Engineer: The target is a bacterial anti-sigma factor antagonist: MKIKTQEYDELTVVELQGEMTSDFTEMLRNTLENVVSKRKPGIILDMSQVAFVDSKGLELLLWARDYSNENSCAFKVAGLTENCEKILEITGLYKEFDKYAELSQAVRSMA

The starting nanobody, numbered sequentially rather than by an antibody scheme, is: QVQLVESGGGLVQAGGSLTLSCVASGRSLSRFGMGWFRQAPGKEREFVAAITRYLGITNYADSVKGRFTISRDDAKNTVYLQMNSLKPEETAVYYCAALYFPPDDSNADNYDYWGQGTQVTVSS

The predicted pose of the binder on its target:
């Protein structure tokens, strides 16, 4: 699991690569705490390179959404892979996130 | 601030059952994952069970799997530990704890709020 951040004036893009499981929760928490501390109005999770999410990964996504929003930081998800989108559908969580098919669409929604 | 108060402890014979309750005040438990830990005299606090905030995913210590059940009722601001088939070595003070960030829920160091504990004594 790799996490990369790209900083822009009004948002941060957090690129995730690999499988979204419990083994990276500390790394993602630390990233989100750092990003939120910059007090930008939005965070976009780029999940286009995330092949799989397990139940602990889903728990983390829900927490990340709420943590960001509680700190006045909009939380958006972009580029869900087919497998991850299906997982959100079968778990009943599809409507819980502000989702965009591509990163560019999520970026434009912040303007 | 969250205050956690455990109840339901007491003396029980080996093979018996107890239900522990943990009631929160100050803030809603719906904002936390919840865990139960125990500490016997002269030993370190050990993990018993946990339940996650959003999806209700449960985690149990190997020693209690199949005998103990954690559950939560967010409307009553309460978490429960049903303990069945109790053994004398499970005599300990049992603590309820609340966890805001969902890291390793079996690690006591990650928990943000703790109750005062309730004594469980299992006689042979």
């Amino acid at each position: 699991m790799k996490i990369k951040t790209q900083e822009y004036d009004e948002l941060t893009v957090v690129e995730l690569q690999g499988e979204m499981t419990s083994d990276f929760t500390e790394m993602l928490r630390n990233t989100l705490e750092n990003v939120v501390s910059k007090r930008k109005p939005g965070i976009i999770l780029d999940m286009s390179q995330v092949a799989f999410v397990d139940s602990k990964g889903l728990e983390l996504l829900l927490w990340a959404r709420d943590y960001s929003n509680e700190n006045s930081c909009a939380f958006k998800v972009a580029g869900l892979t087919e497998n991850c989108e299906k997982i959100l559908e079968i778990t009943g969580l599809y409507k819980e996130f502000d989702k965009y098919a591509e990163l560019s669409q999520a970026v434009r929604s912040m303007a | 601030q969250v205050q956690l108060v455990e109840s339901g402890g007491g003396l029980v014979q080996a093979g018996g059952s107890l239900t522990l309750s943990c009631v929160a005040s100050g803030r809603s438990l719906s904002r936390f994952g919840m865990g139960w830990f125990r500490q016997a005299p002269g030993k370190e606090r050990e993990f018993v069970a946990a339940i996650t905030r959003y999806l209700g995913i449960t985690n149990y210590a190997d020693s209690v799997k199949g005998r103990f059940t954690i559950s939560r009722d967010d409307a009553k601001n309460t978490v429960y530990l049903q303990m069945n088939s109790l053994k004398p070595e499970e005599t300990a003070v049992y603590y309820c704890a609340a966890l805001y960030f969902p890291p390793d829920d079996s690690n006591a160091d990650n928990y943000d709020y703790w109750g005062q504990g309730t004594q469980v004594t299992v006689s042979s």

How does it sit?

Analyst: Every structure and binding outcome here is computed, not measured. The nanobody lies against a helical surface. Its CDR2 residues T52, R53, Y54 and L55 gather around target E59, with I57 on target S55. In CDR3, Y100, F101 and P102 pack around target W63, while R31 in CDR1 pairs with target E70. This design is our first template.

Engineer: Can a mutant with D to R at position 105 out-bind it?

Analyst: No, it is predicted to tie. Either CDR3 side chain only grazes target K56, which may explain why reversing the charge matters little. The template stays.

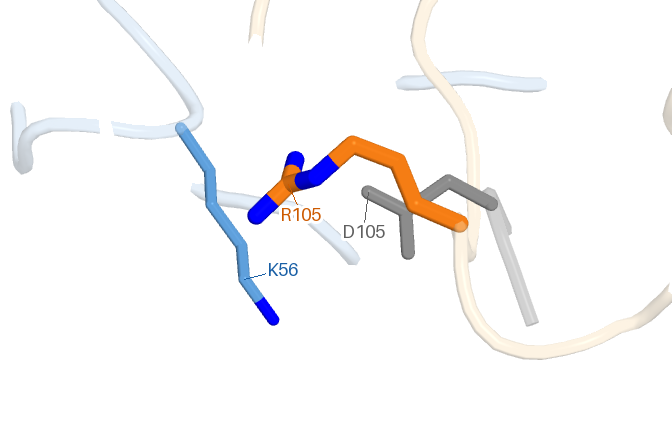
D to R at binder position 105 near target K56, with the old side chain gray, the new one orange and target residues blue. Throughout, dashed lines are the polar contacts of just the one model drawn; only those that persist from model to model count as bonds in the text.

Engineer: How does L to S at position 55 alter recognition?

Analyst: Predicted recognition worsens sharply. The leucine rests on target L58 and L62, and its backbone hydrogen-bonds to target E59. The mutant has no reliable pose, perhaps because small, polar serine cannot cover that greasy patch.

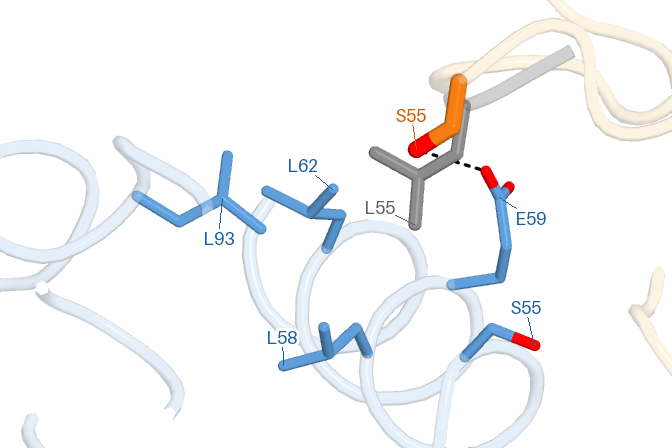
L to S at binder position 55, with target L58, E59 and L62.

Engineer: Does L to H at position 55 lose affinity?

Analyst: Yes, the predicted loss is large, again without a trustworthy pose. Histidine has bulk but is polar, so the target's leucines seem to need hydrophobic character too.

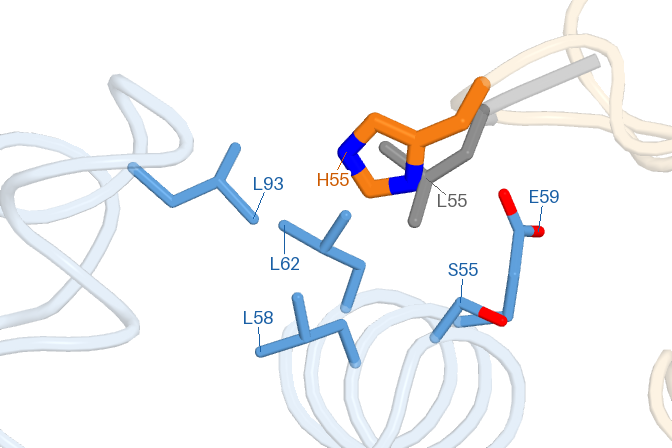
L to H at binder position 55, with target L58, E59 and L62.

Engineer: True or false: with D to S at position 105, it binds less well than the template.

Analyst: False; it is expected to bind about as well. Serine gives up only a glancing contact with target K56. We keep aspartate.

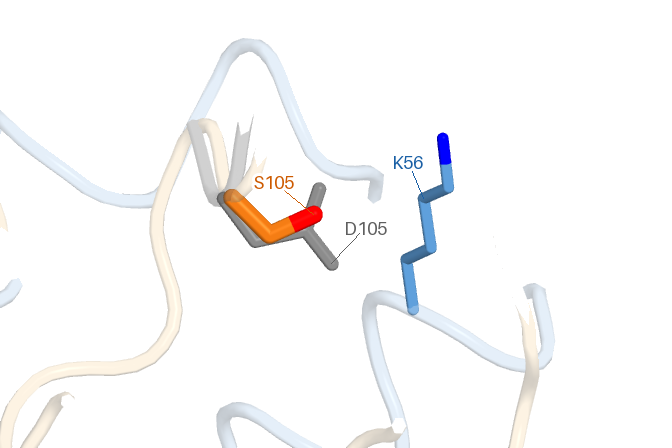
D to S at binder position 105, with target K56.

Engineer: Does F to W at position 101 leave affinity intact?

Analyst: Predicted affinity actually increases. Both CDR3 rings pack on target R29 and W63, but tryptophan trades target T25 and L60 for E33 and Y67. Its broader face plausibly fits this surface better. This becomes the template.

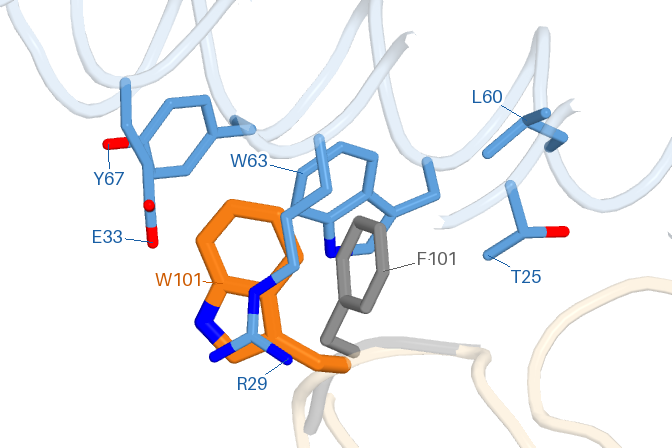
F to W at binder position 101, with target T25, R29, E33, L60, W63 and Y67.

Engineer: Can P to K at position 102 out-bind that template?

Analyst: No, it falls far short in the prediction, with no dependable pose. Proline sits against target T25 and W63. Flexible, charged lysine may sacrifice both that compact fit and the shape of CDR3.

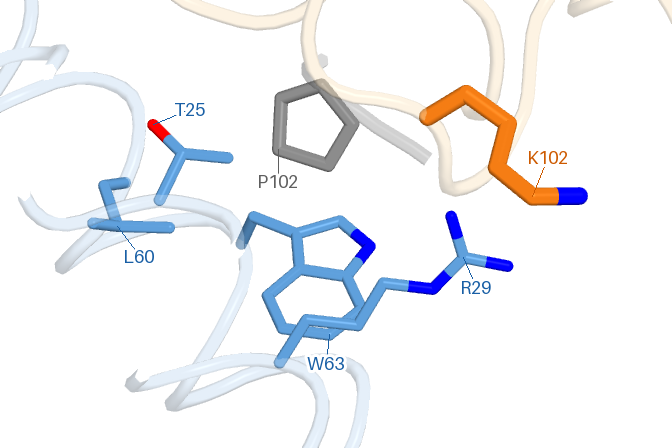
P to K at binder position 102, laid onto the earlier design's pose, with target T25 and W63.

Engineer: What does R to F at position 53 do to recognition?

Analyst: Modelled recognition is essentially unchanged. Arginine's salt bridges to target D66 and E70 go, while the backbone hydrogen bond to target E59 remains. Those bridges look dispensable here, though the template keeps arginine.

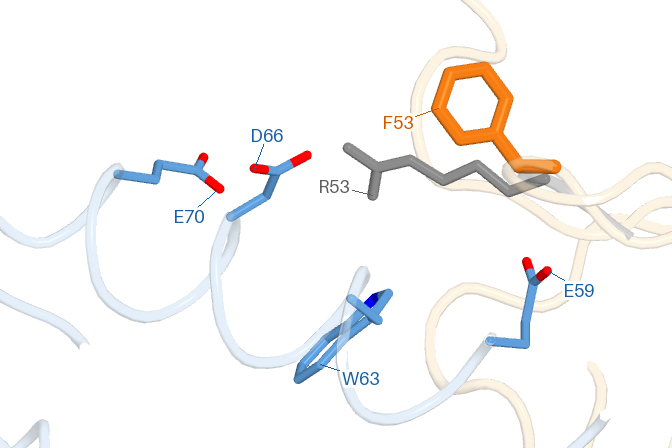
R to F at binder position 53, with target E59, D66 and E70.

Engineer: Does N to D at position 59 cost affinity?

Analyst: No, it gains predicted affinity and becomes the template. Neither CDR2 side chain touches the target consistently, and binder R53 loses its bridge to target E70, so the contacts don't explain the gain.

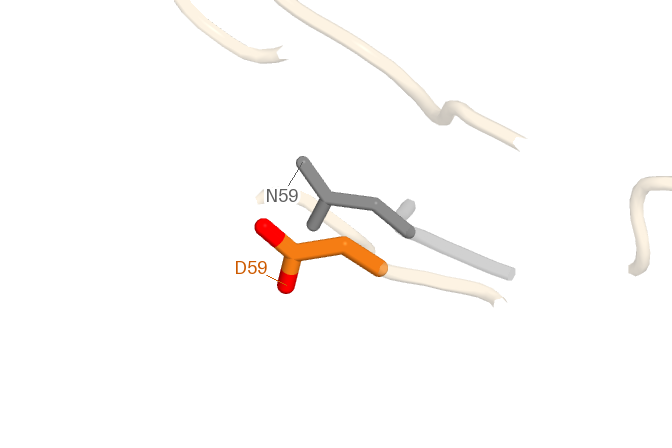
N to D at binder position 59, with no target residue close enough to draw.

Engineer: Take F to Y at position 32, P to G at 103 and N to D at 107. True or false: together they weaken binding.

Analyst: False; predicted binding improves, and all three carry forward. Position 32 in CDR1 and 107 in CDR3 make no lasting contact, and 103 only brushes target T25, before and after. The contacts offer no explanation, and no single change can take the credit.

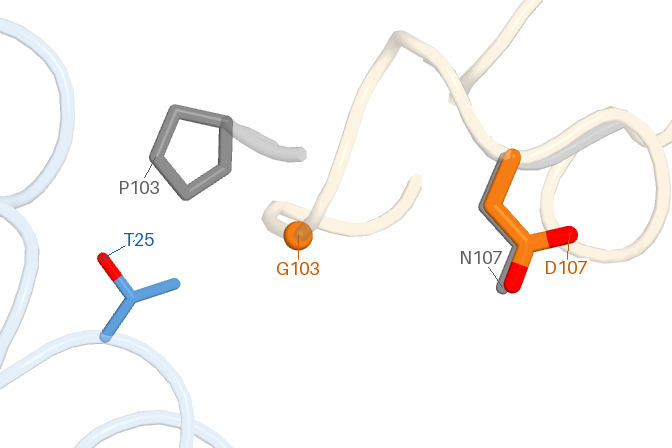
P to G at binder position 103 and N to D at 107, with the old binder laid onto the new pose and target T25 drawn.

Engineer: Is affinity intact after Y to M at position 54?

Analyst: No, computed affinity drops steeply. Tyrosine packs on target E59, L62, W63 and D66, and hydrogen-bonds to D66 and the L62 backbone. Methionine, lacking the ring and hydroxyl, keeps only the L62 packing and the contacts with E59.

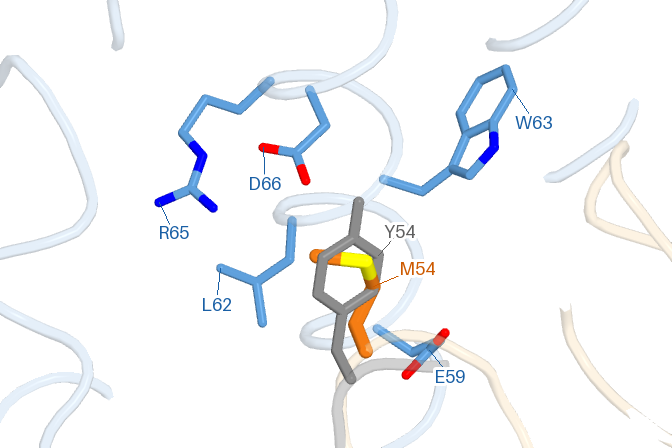
Y to M at binder position 54, with target E59, L62, W63 and D66.

Engineer: Can T to I at position 52, R to I at 53 and Y to Q at 100 together beat the template?

Analyst: No, they are predicted to fall well short. Position 52 loses its hydrogen bond to target E59, 53 its backbone bond to E59 and bridge to D66, and 100 its hold on target Y67 and E70. Binder Y54 also loses contacts. The blame cannot be divided among them.

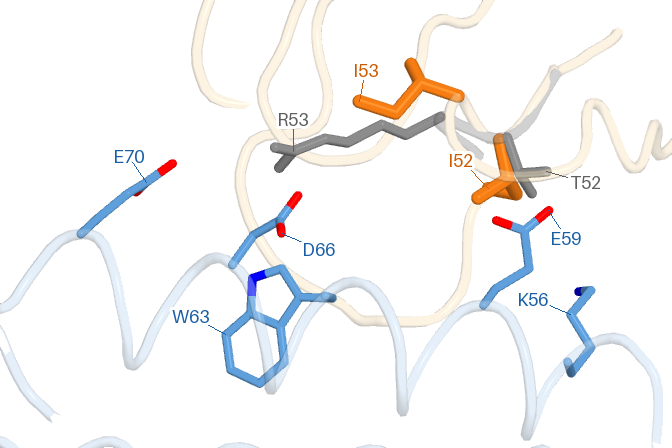
T to I at binder position 52 and R to I at 53, with target E59 and D66.

Engineer: How does going back from W to F at position 101 affect recognition?

Analyst: Predicted recognition worsens. Phenylalanine now reaches the same target residues, R29, E33, W63 and Y67, so tryptophan's advantage may lie in covering them more fully. Tryptophan stays.

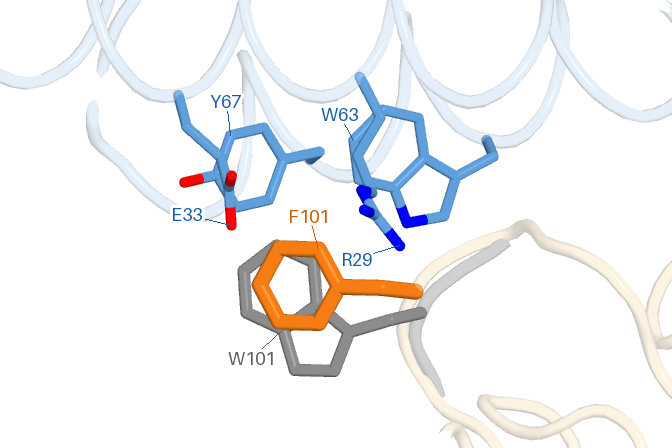
W to F at binder position 101, with target R29, E33, W63 and Y67.

Engineer: Does T to D at position 52 lose affinity?

Analyst: Yes, a great deal, by prediction. Threonine hydrogen-bonds to target E59. Aspartate still packs there, but replaces that bond with a negative charge that probably repels the glutamate.

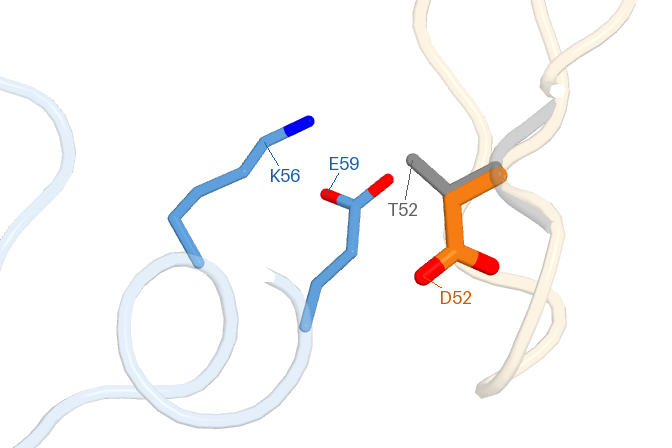
T to D at binder position 52, with target K56 and E59.

Engineer: True or false: T to H at position 52 weakens binding.

Analyst: True, it is expected to bind far less well. Histidine packs on target K56 and E59, and binder D59 gains a salt bridge to K56. But the hydrogen bond to E59 is missing, as with isoleucine and aspartate, suggesting that it matters more than extra contact.

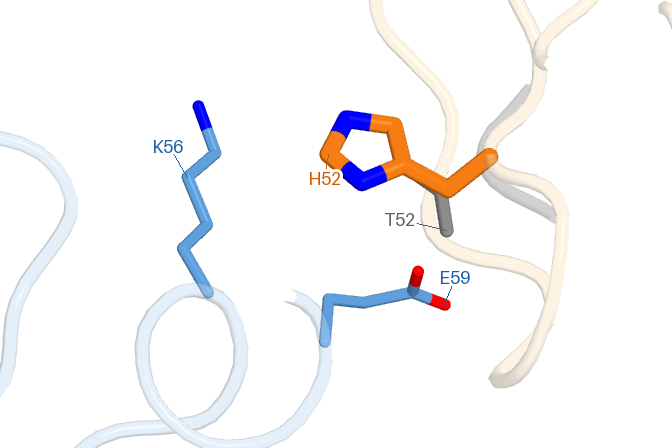
T to H at binder position 52, with target K56 and E59.

Engineer: Does L to F at position 55 preserve affinity?

Analyst: Yes, predicted affinity holds. Both side chains pack on target L58, E59, L62 and L93, with the same backbone bond to E59. A nonpolar ring apparently serves equally well, and the template keeps leucine.

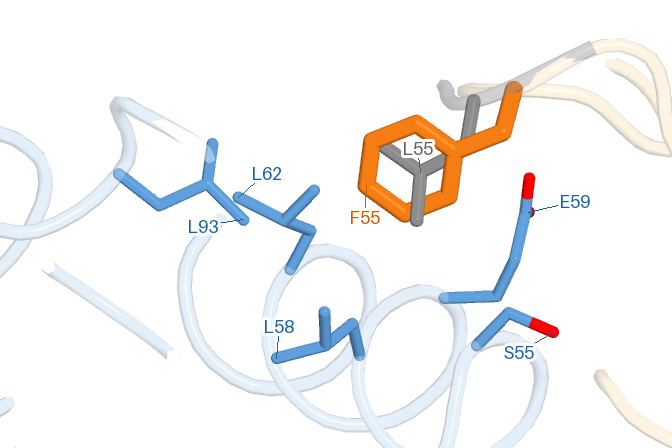
L to F at binder position 55, with target L58, E59, L62 and L93.

Engineer: Can L to G at position 99 out-bind the template?

Analyst: Yes, it is predicted to, and it carries forward. Neither CDR3 residue has a steady target contact, but binder Y100 regains a backbone hydrogen bond to target W63. Glycine may let the loop settle, although that bond also appears in mutants that do not improve.

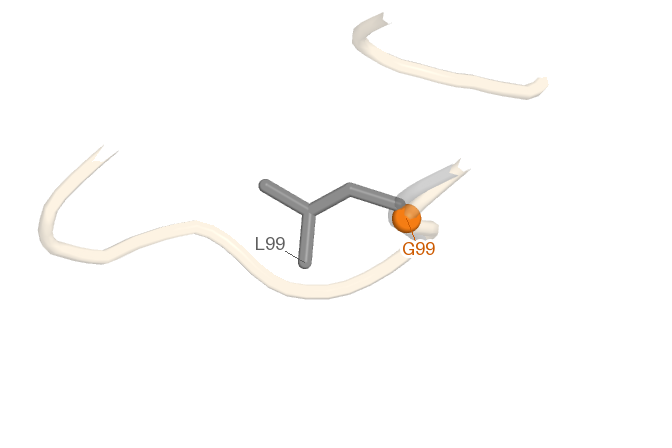
L to G at binder position 99, with no target residue close enough to draw.

Engineer: How does Y to W at position 54 alter recognition?

Analyst: Modelled recognition is much worse. Tryptophan keeps the packing but loses the hydrogen bonds to target D66 and the L62 backbone, and binder Y100 loses its bond to target W63. Methionine also lacks those D66 and L62 bonds, which points to tyrosine's hydroxyl.

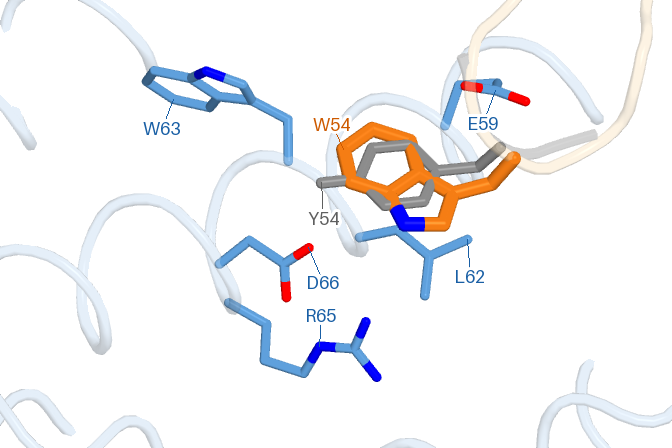
Y to W at binder position 54, with target E59, L62, W63 and D66.

Engineer: Do R to I at position 31, L to Y at 55 and D to H at 105 together cost affinity?

Analyst: Yes, the predicted drop is large. Position 31 loses its salt bridge to target E70, and 105 loses the one it now makes to target K56. Tyrosine keeps leucine's contacts and adds target L93, while binder Y54 stops packing on target D66. The lost bridges may matter, but no change is isolated.

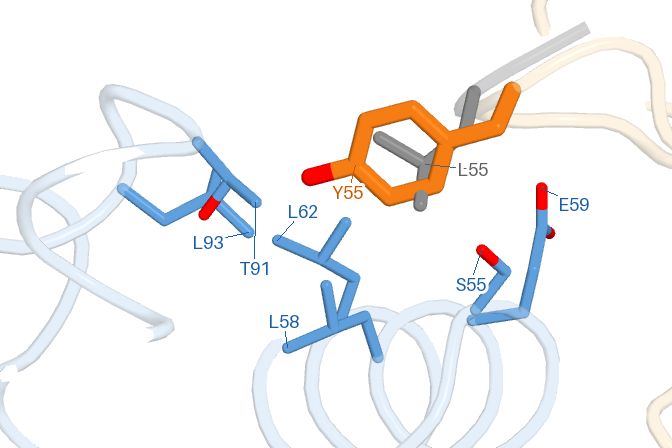
L to Y at binder position 55, with target L58, E59, L62 and L93.

Engineer: Which design is best overall?

Analyst: The template carrying Y32, D59, G99, W101, G103 and D107, predicted to bind far better than the start: QVQLVESGGGLVQAGGSLTLSCVASGRSLSRYGMGWFRQAPGKEREFVAAITRYLGITDYADSVKGRFTISRDDAKNTVYLQMNSLKPEETAVYYCAAGYWPGDDSDADNYDYWGQGTQVTVSS

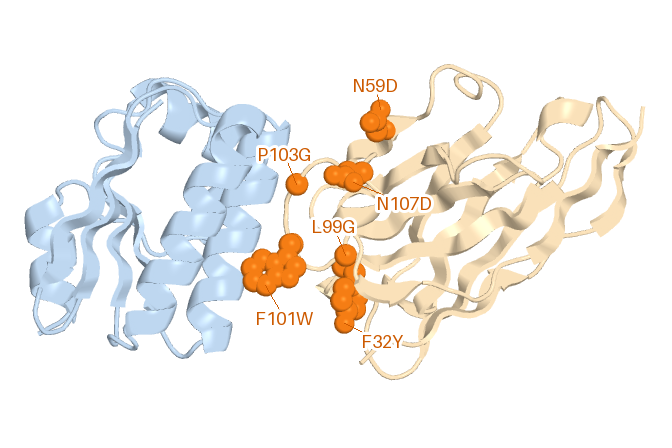
The final complex, with the target pale blue, the binder pale orange and side chains that differ from the start as orange spheres.

Engineer: So what does this target want from a binder?

Analyst: The predictions favor a close fit around target E59 and W63. In CDR2, that means threonine at 52 to bond with E59, tyrosine at 54 to bond with D66 and the L62 backbone, and nonpolar leucine or phenylalanine at 55. In CDR3, they favor tryptophan at 101 and proline at 102, beside Y100, which holds target W63, Y67 and E70.

Binder R31, R53 and D105 supply salt bridges, though 53 and 105 each tolerate substitution in earlier templates. Glycine at 99 and aspartate at 59 help without steady target contact. The predictions argue against charge or bulk at 52, losing the hydroxyl at 54, serine or histidine at 55, and lysine at 102.